User: The target is a DUF3263 domain-containing protein from Actinomycetes: MPCQDELSAEERAILEVETSWWTIAATKERAIEQRLGISTTRYYLLLSQLLDDERAWHYDPPLIGRLRDLRDQRLAERGSTVFPENSHIR
The starting binder is a nanobody: QVQLVESGGGLVQAGGSLRLSCAASGRTSRIIVMGWFRQAPGKEREFVAAIPWSGDNTYYADSVKGRFTISRDNAKNTVYLQMNSLKPEDTAVYYCAAIVPDSDSNDPLGQTLYWGQGTQVTVSS

Here is the predicted structure of the unmutated complex.
């Protein structure tokens, strides 16, 4: 039954923002507010959960693949700096 | 980090055509999307067209569909906006934009824009 595995309207809106937010507003933060009415902190929490969600992968594999690659690339750029990983050292 | 330089603006009669160019320089390897916005006096800047740096998808505002065409030349780090069938309401400053990952964001999927200086397009009736 295809409806059992469907993303919610909110989950689909998050993926719409990731696909083409510039069509909604001139900044990503404004597009998030206008399309979803939630904080950027809440948005990225939900997005991170979606990236690990099998339902989202099956809904749009190229999008989820691209977003995972961008995430990994950005985190690798941050990790190229040698730091102690203890919180008190940072 | 990314610098954008627009060219090709000017004065044109209604029904005429113009072609805008935007050359990107600096850290261009991080560009995800390039596009065009426009701003008429006293109005908010509005989306016109966008083209992802890879893939075939292009995006247009409804007011320009069928009249404007966005394209890119990746070897030159340049995007173009072909504007046909121009109307007086197309009069605006046209800004090139490049969407990149936001290096100042705590979120790895944060994004920001770099803007060009703008080029004036004036369509006389």
């Amino acid at each position: 039954m295809p409806c059992q595995d469907e993303l919610s309207a909110e989950e689909r809106a998050i993926l719409e923002v990731e696909t083409s937010w510039w069509t909604i507003a001139a900044t990503k933060e404004r597009a998030i507010e206008q399309r979803l009415g939630i904080s950027t902190t809440r948005y990225y929490l939900l997005l991170s959960q979606l990236l690990d969600d099998e339902r989202a992968w099956h809904y749009d594999p190229p999008l989820i693949g691209r977003l995972r690659d961008l995430r990994d690339q950005r985190l690798a750029e941050r990790g190229s700096t040698v730091f102690p990983e203890n919180s008190h050292i940072r | 980090q990314v610098q954008l330089v627009e060219s090709g603006g000017g004065l044109v009669q209604a029904g005429g055509s113009l072609r805008l160019s935007c050359a990107a320089s600096g850290r261009t390897s991080r560009i995800i999307v390039m596009g065009w916005f426009r701003q008429a006096p006293g109005k908010e800047r509005e989306f016109v067209a966008a083209i992802p740096w890879s893939g075939d998808n292009t995006y247009y505002a409804d007011s320009v569909k069928g009249r404007f065409t966005i394209s890119r030349d990746n070897a030159k780090n340049t995007v173009y906006l072909q504007m046909n069938s121009l109307k007086p309401e197309d009069t605006a400053v046209y800004y090139c934009a490049a969407i990149v990952p936001d290096s100042d964001s705590n979120d790895p999927l944060g994004q920001t824009l770099y803007w060009g200086q703008g080029t004036q397009v004036t369509v006389s009736s």
Where do they meet?

Advisor: The site is mostly helical. The nanobody surrounds target W21 and W22, while its CDR3 also reaches target Y44, a group of leucines, and R71, R74 and R78. Numbering is sequential along each chain, with no antibody scheme. Structures are computed rather than measured, as is each verdict on whether binding improves, weakens or holds.

User: What does G110N in CDR3 do?

Advisor: It scores below the starting design. Glycine only grazes target Y44, whereas asparagine packs against it and forms a hydrogen bond. Those added contacts don't explain the loss.

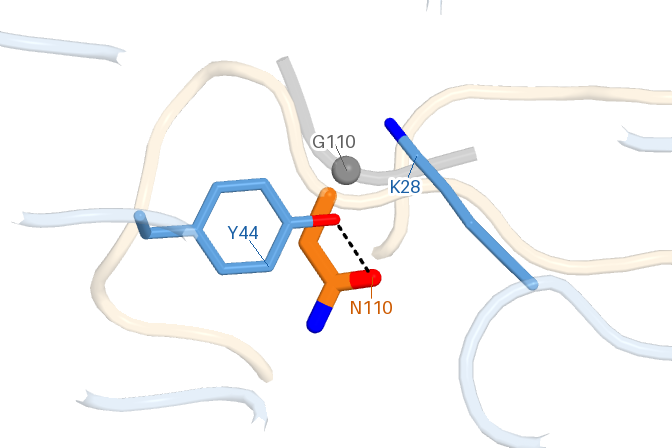
G110N beside target K28 and Y44, with the old side chain gray, the new one orange and target residues blue. Only one of the repeated predictions is pictured each time, with dashes for its possible hydrogen bonds; some don't hold up in repeat predictions, and the text doesn't count them.

User: And S103G, in the same loop?

Advisor: This variant ranks lower than the start. Serine brushes target R74; glycine brushes R74 and R78, and binder P101 gains contact with target L70. Extra loop flexibility may be the cost.

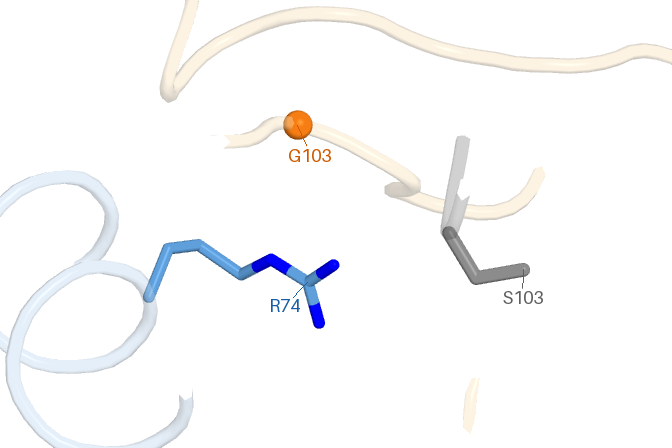
S103G near target R74, with the old binder laid onto the new pose.

User: What about R30Y in CDR1, A50L in CDR2, and S103R and P108G in CDR3?

Advisor: Predicted affinity falls sharply. Y30 removes a positive charge near target R74, L50 still meets target W22, and R103 forms a salt bridge with target E77. But G108 gives up proline's packing against target R71, R74 and L75. The pose shifts, and binder S105 and N106 lose their backbone hydrogen bonds to target R78. No single mutation can be blamed.

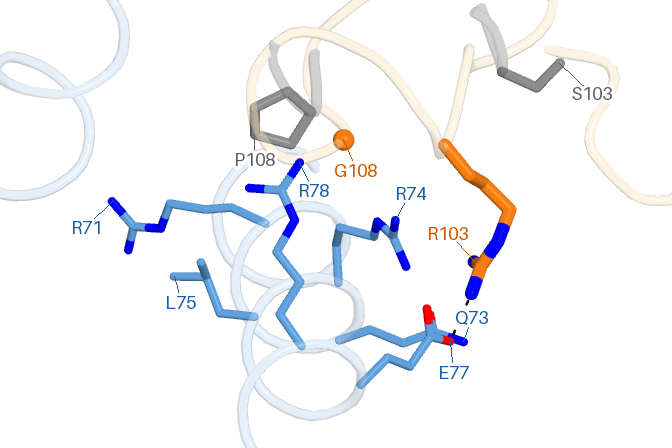
P108G and S103R with target R71, Q73, R74, L75, E77 and R78.

User: How does Y59F in CDR2 fare with I99F, D107V and Q111F in CDR3?

Advisor: It is far inferior by the score. In the starting design, Y59 lies against target S20, W22 and T23, I99 against both tryptophans and D107 against target Y44, while Q111 hydrogen-bonds to target W21. The variant cannot be placed reliably, so its contacts are unknown.

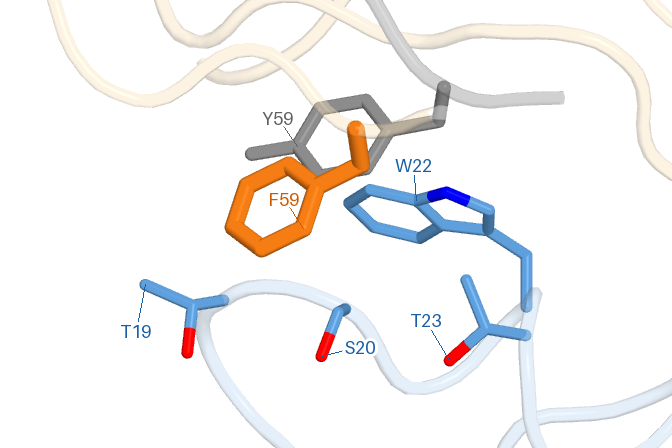
Y59F with target T19, S20, W22 and T23.

User: What happens with S103D?

Advisor: Predicted binding is stronger, and this becomes the working design. The residue trades a glancing contact with target R74 for one with R78. That explains little, though a negative charge plausibly suits these arginines.

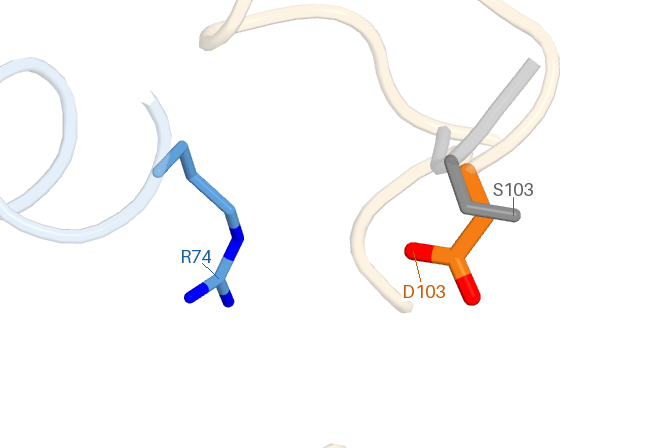
S103D beside target R74.

User: What does I99W do on that background?

Advisor: It ranks far lower. Isoleucine fits against target W21 and W22, while the variant has no dependable pose. Tryptophan may be too bulky for that space.

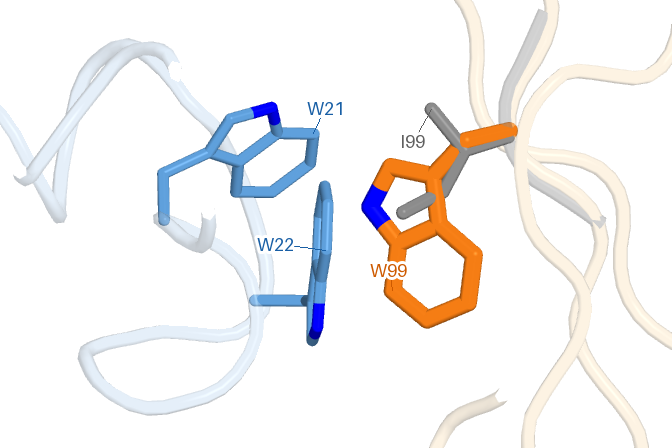
I99W with target W21 and W22, the variant laid onto the earlier design's pose.

User: How about V33M in CDR1 with I99V, N106Q and D107L in CDR3?

Advisor: The combination scores far below the working design. M33 keeps contact with target W22, but V99 retains only W21, and binder Y59 also loses W22. Q106 drops the backbone hydrogen bond to target R78. L107 stays against target Y44, and both it and P108 gain backbone bonds to target R74. Thinner packing around W22 may contribute to the loss.

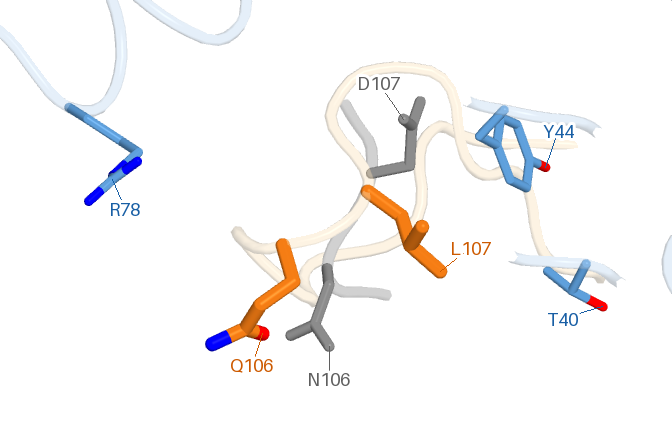
D107L and N106Q with target T40, Y44 and R78.

User: And I99F alone?

Advisor: Predicted binding is much weaker, with no trustworthy pose. An aromatic ring probably fits poorly where isoleucine meets target W21 and W22.

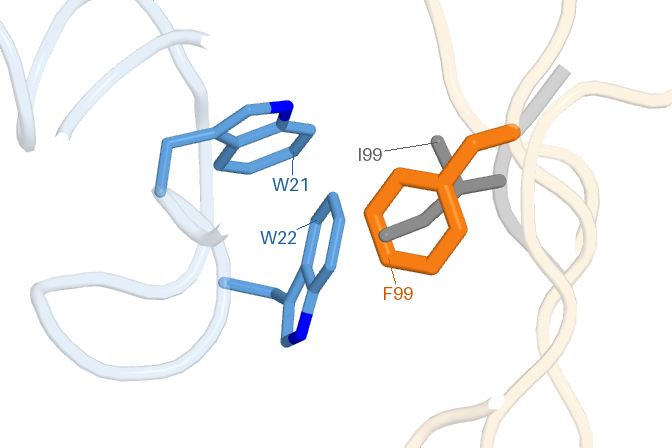
I99F beside target W21 and W22.

User: What if CDR3 takes I99L, S105I, P108Y and G110D?

Advisor: Predicted affinity falls steeply. The original residues touch the target's tryptophan pair, its arginine-rich helix and, lightly, Y44. The new arrangement is too uncertain to show which change matters.

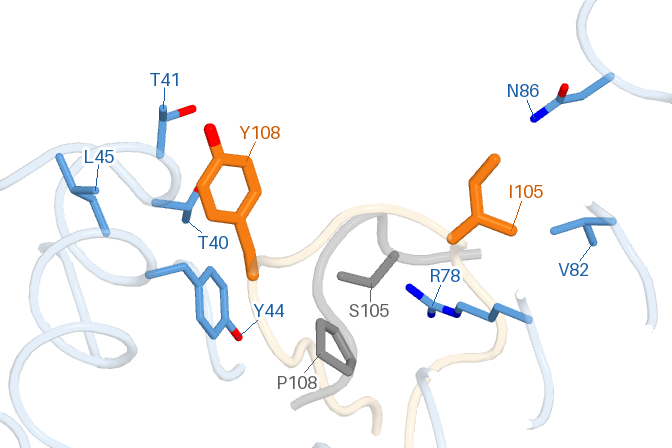
P108Y and S105I near target T40, T41, Y44 and R78, the variant laid onto the earlier design's pose.

User: What does V33Q do?

Advisor: It ranks lower than the working design. Glutamine rests against target W22 as valine does, and binder Q111 gains packing with target W21, but binder Y59 loses W22. A longer, polar side chain may disturb the fit around that ring.

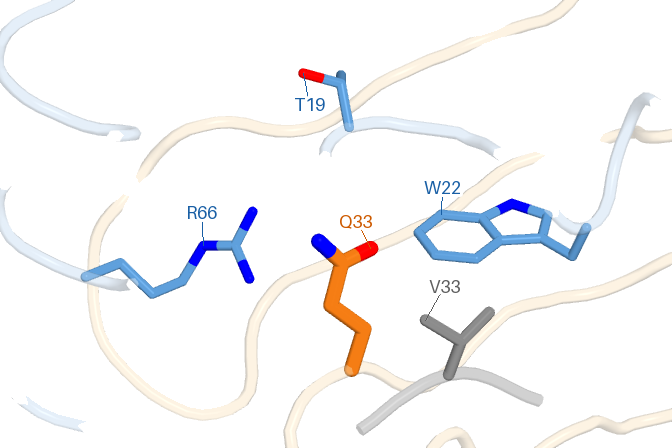
V33Q with target T19, W22 and R66.

User: And P108Y by itself?

Advisor: This variant is greatly inferior by the score. Tyrosine keeps target R71 and L75, adds R78, and exchanges packing against R74 for a backbone hydrogen bond. The contacts don't account for the drop; proline's rigid backbone may help shape the loop.

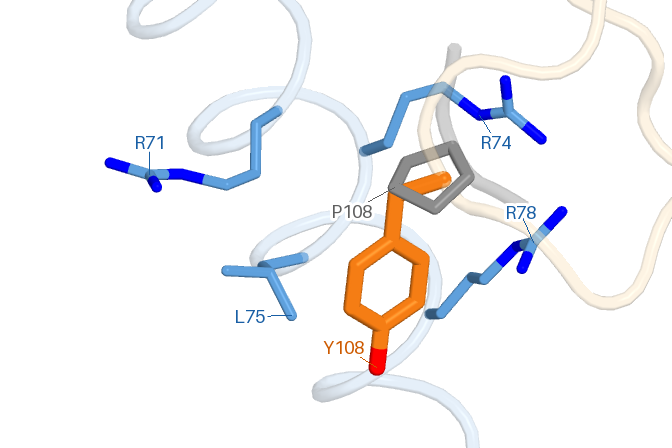
P108Y with target R71, R74, L75 and R78.

User: How does L113M in CDR3 fare?

Advisor: It scores above the working design and is carried forward with S103D. Leucine contacts target W21 and A26, methionine only W21. The flexible side chain might settle better against the ring, though the contacts alone don't show why.

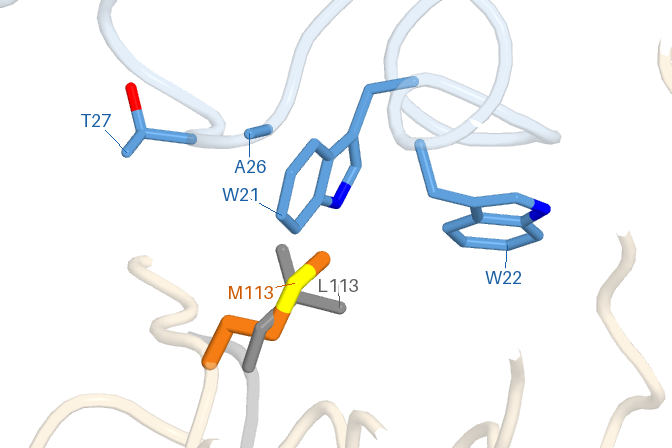
L113M with target W21, W22, A26 and T27.

User: What about I99L alone?

Advisor: Predicted binding is weaker, so isoleucine stays. Leucine still meets target W21 and W22, and binder Q111 gains a hydrogen bond to target K28. Since the two side chains are the same size, their branching probably matters.

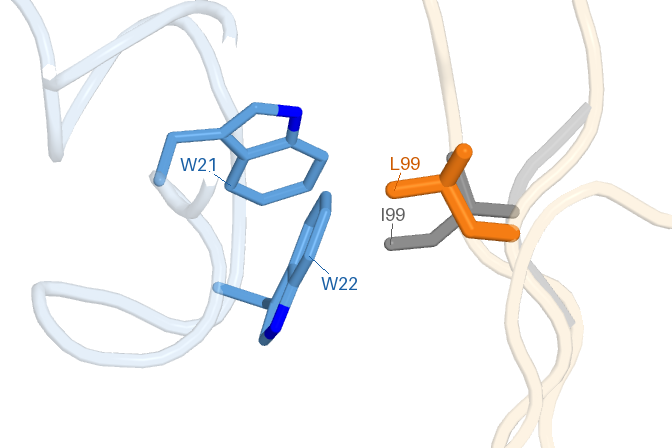
I99L beside target W21 and W22.

User: What comes of P52Y and N57D in CDR2 with D107Y and G110A in CDR3?

Advisor: Predicted affinity rises, and all four join the working design. Where P52 has no lasting contact, Y52 hydrogen-bonds to the backbone of target T19 and lies against W22 and R66. Y107 keeps target Y44, adds T40 and hydrogen-bonds to T41. Binder position 57 still makes no stable contact, and 110 still skims target Y44. The tyrosines, each offering a ring and a hydroxyl, are plausible contributors, but neither is tested alone.

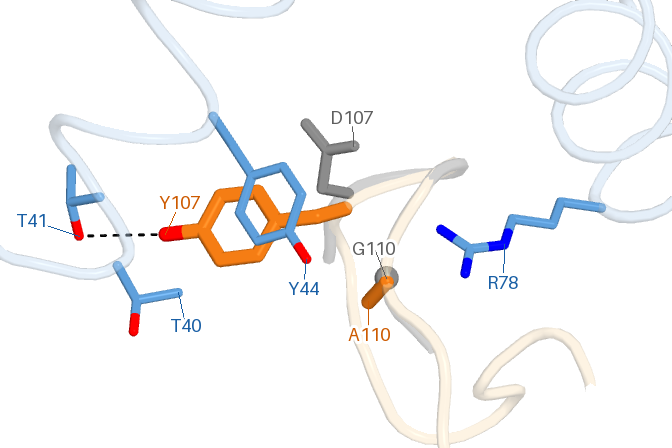
D107Y and G110A with target T40, T41, Y44 and R78.

User: And Y59L, I99M, Y107F and M113I together?

Advisor: That variant ranks much lower. L59 only grazes target S20, W22 and T23, and I113 has just a light touch on target W21 and A26. F107 keeps its packing but lacks the hydroxyl to bond with target T41. M99 retains both tryptophans, and binder F37 gains target W22. Looser packing and the missing bond may both count.

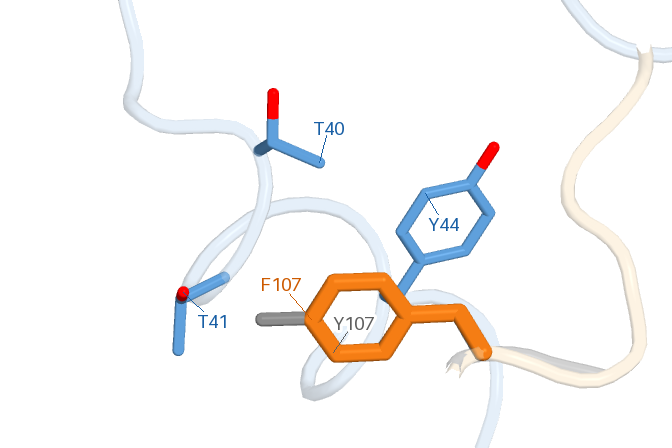
Y107F with target T40, T41 and Y44.

User: What does I32V in CDR1 do?

Advisor: It scores about level with the working design and is not kept. Valine contacts target L70 where isoleucine has no consistent partner, without evident benefit.

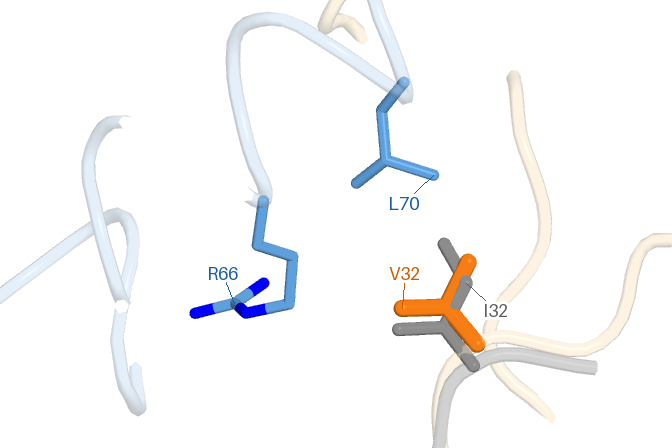
I32V near target R66 and L70.

User: How about D103G, Y107H, P108L and Q111R in CDR3?

Advisor: Predicted binding is far weaker. In the working design, D103 now forms a salt bridge with target R74, which glycine loses. H107 keeps target Y44 but loses T40 and T41, and position 108 moves from target R71 and L75 to R74, L75 and R78. R111 trades the hydrogen bond to target W21 for a salt bridge with E18, but sits near the target's positive K28. These effects cannot be separated.

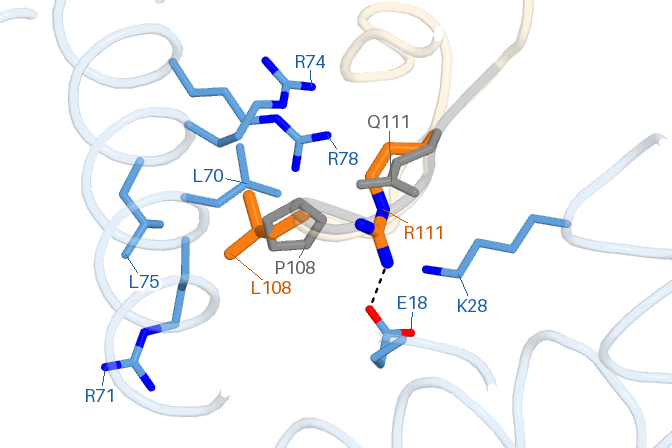
P108L and Q111R with target E18, K28, L70, R71, R74, L75 and R78.

User: Which design is best overall?

Advisor: The one carrying P52Y, N57D, S103D, D107Y, G110A and L113M ranks far higher than the start, with a confidently predicted interface.
Its sequence is: QVQLVESGGGLVQAGGSLRLSCAASGRTSRIIVMGWFRQAPGKEREFVAAIYWSGDDTYYADSVKGRFTISRDNAKNTVYLQMNSLKPEDTAVYYCAAIVPDDDSNYPLAQTMYWGQGTQVTVSS

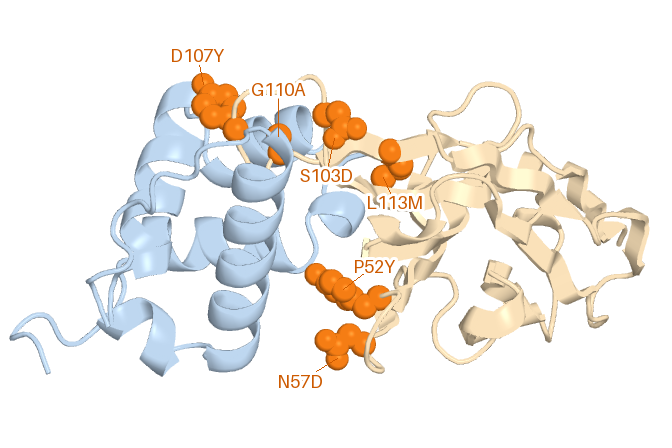
The whole final complex, with the target pale blue, the binder pale orange and side chains that differ from the start as orange spheres.

User: So what does this target want from a binder?

Advisor: The predictions favor a close hydrophobic fit around target W21 and W22, supplied by binder V33, F47, A50, Y52, Y59, I99 and M113, with a hydrogen bond from Q111. Binder L109, never varied, sits against target L47, L67 and L70.

Along the target's arginine-rich helix, they favor aspartate at binder 103, proline at 108, and a loop shape that preserves backbone hydrogen bonds from binder 102, 105 and 106. Tyrosines at binder 52 and 107 combine packing with hydrogen bonds, though their support comes from grouped mutations.

They disfavor replacing binder I99, especially with an aromatic residue, replacing P108, or introducing glutamine at 33, glycine at 103 or asparagine at 110. Here, side-chain shape and charge appear to guide predicted affinity better than added contacts do.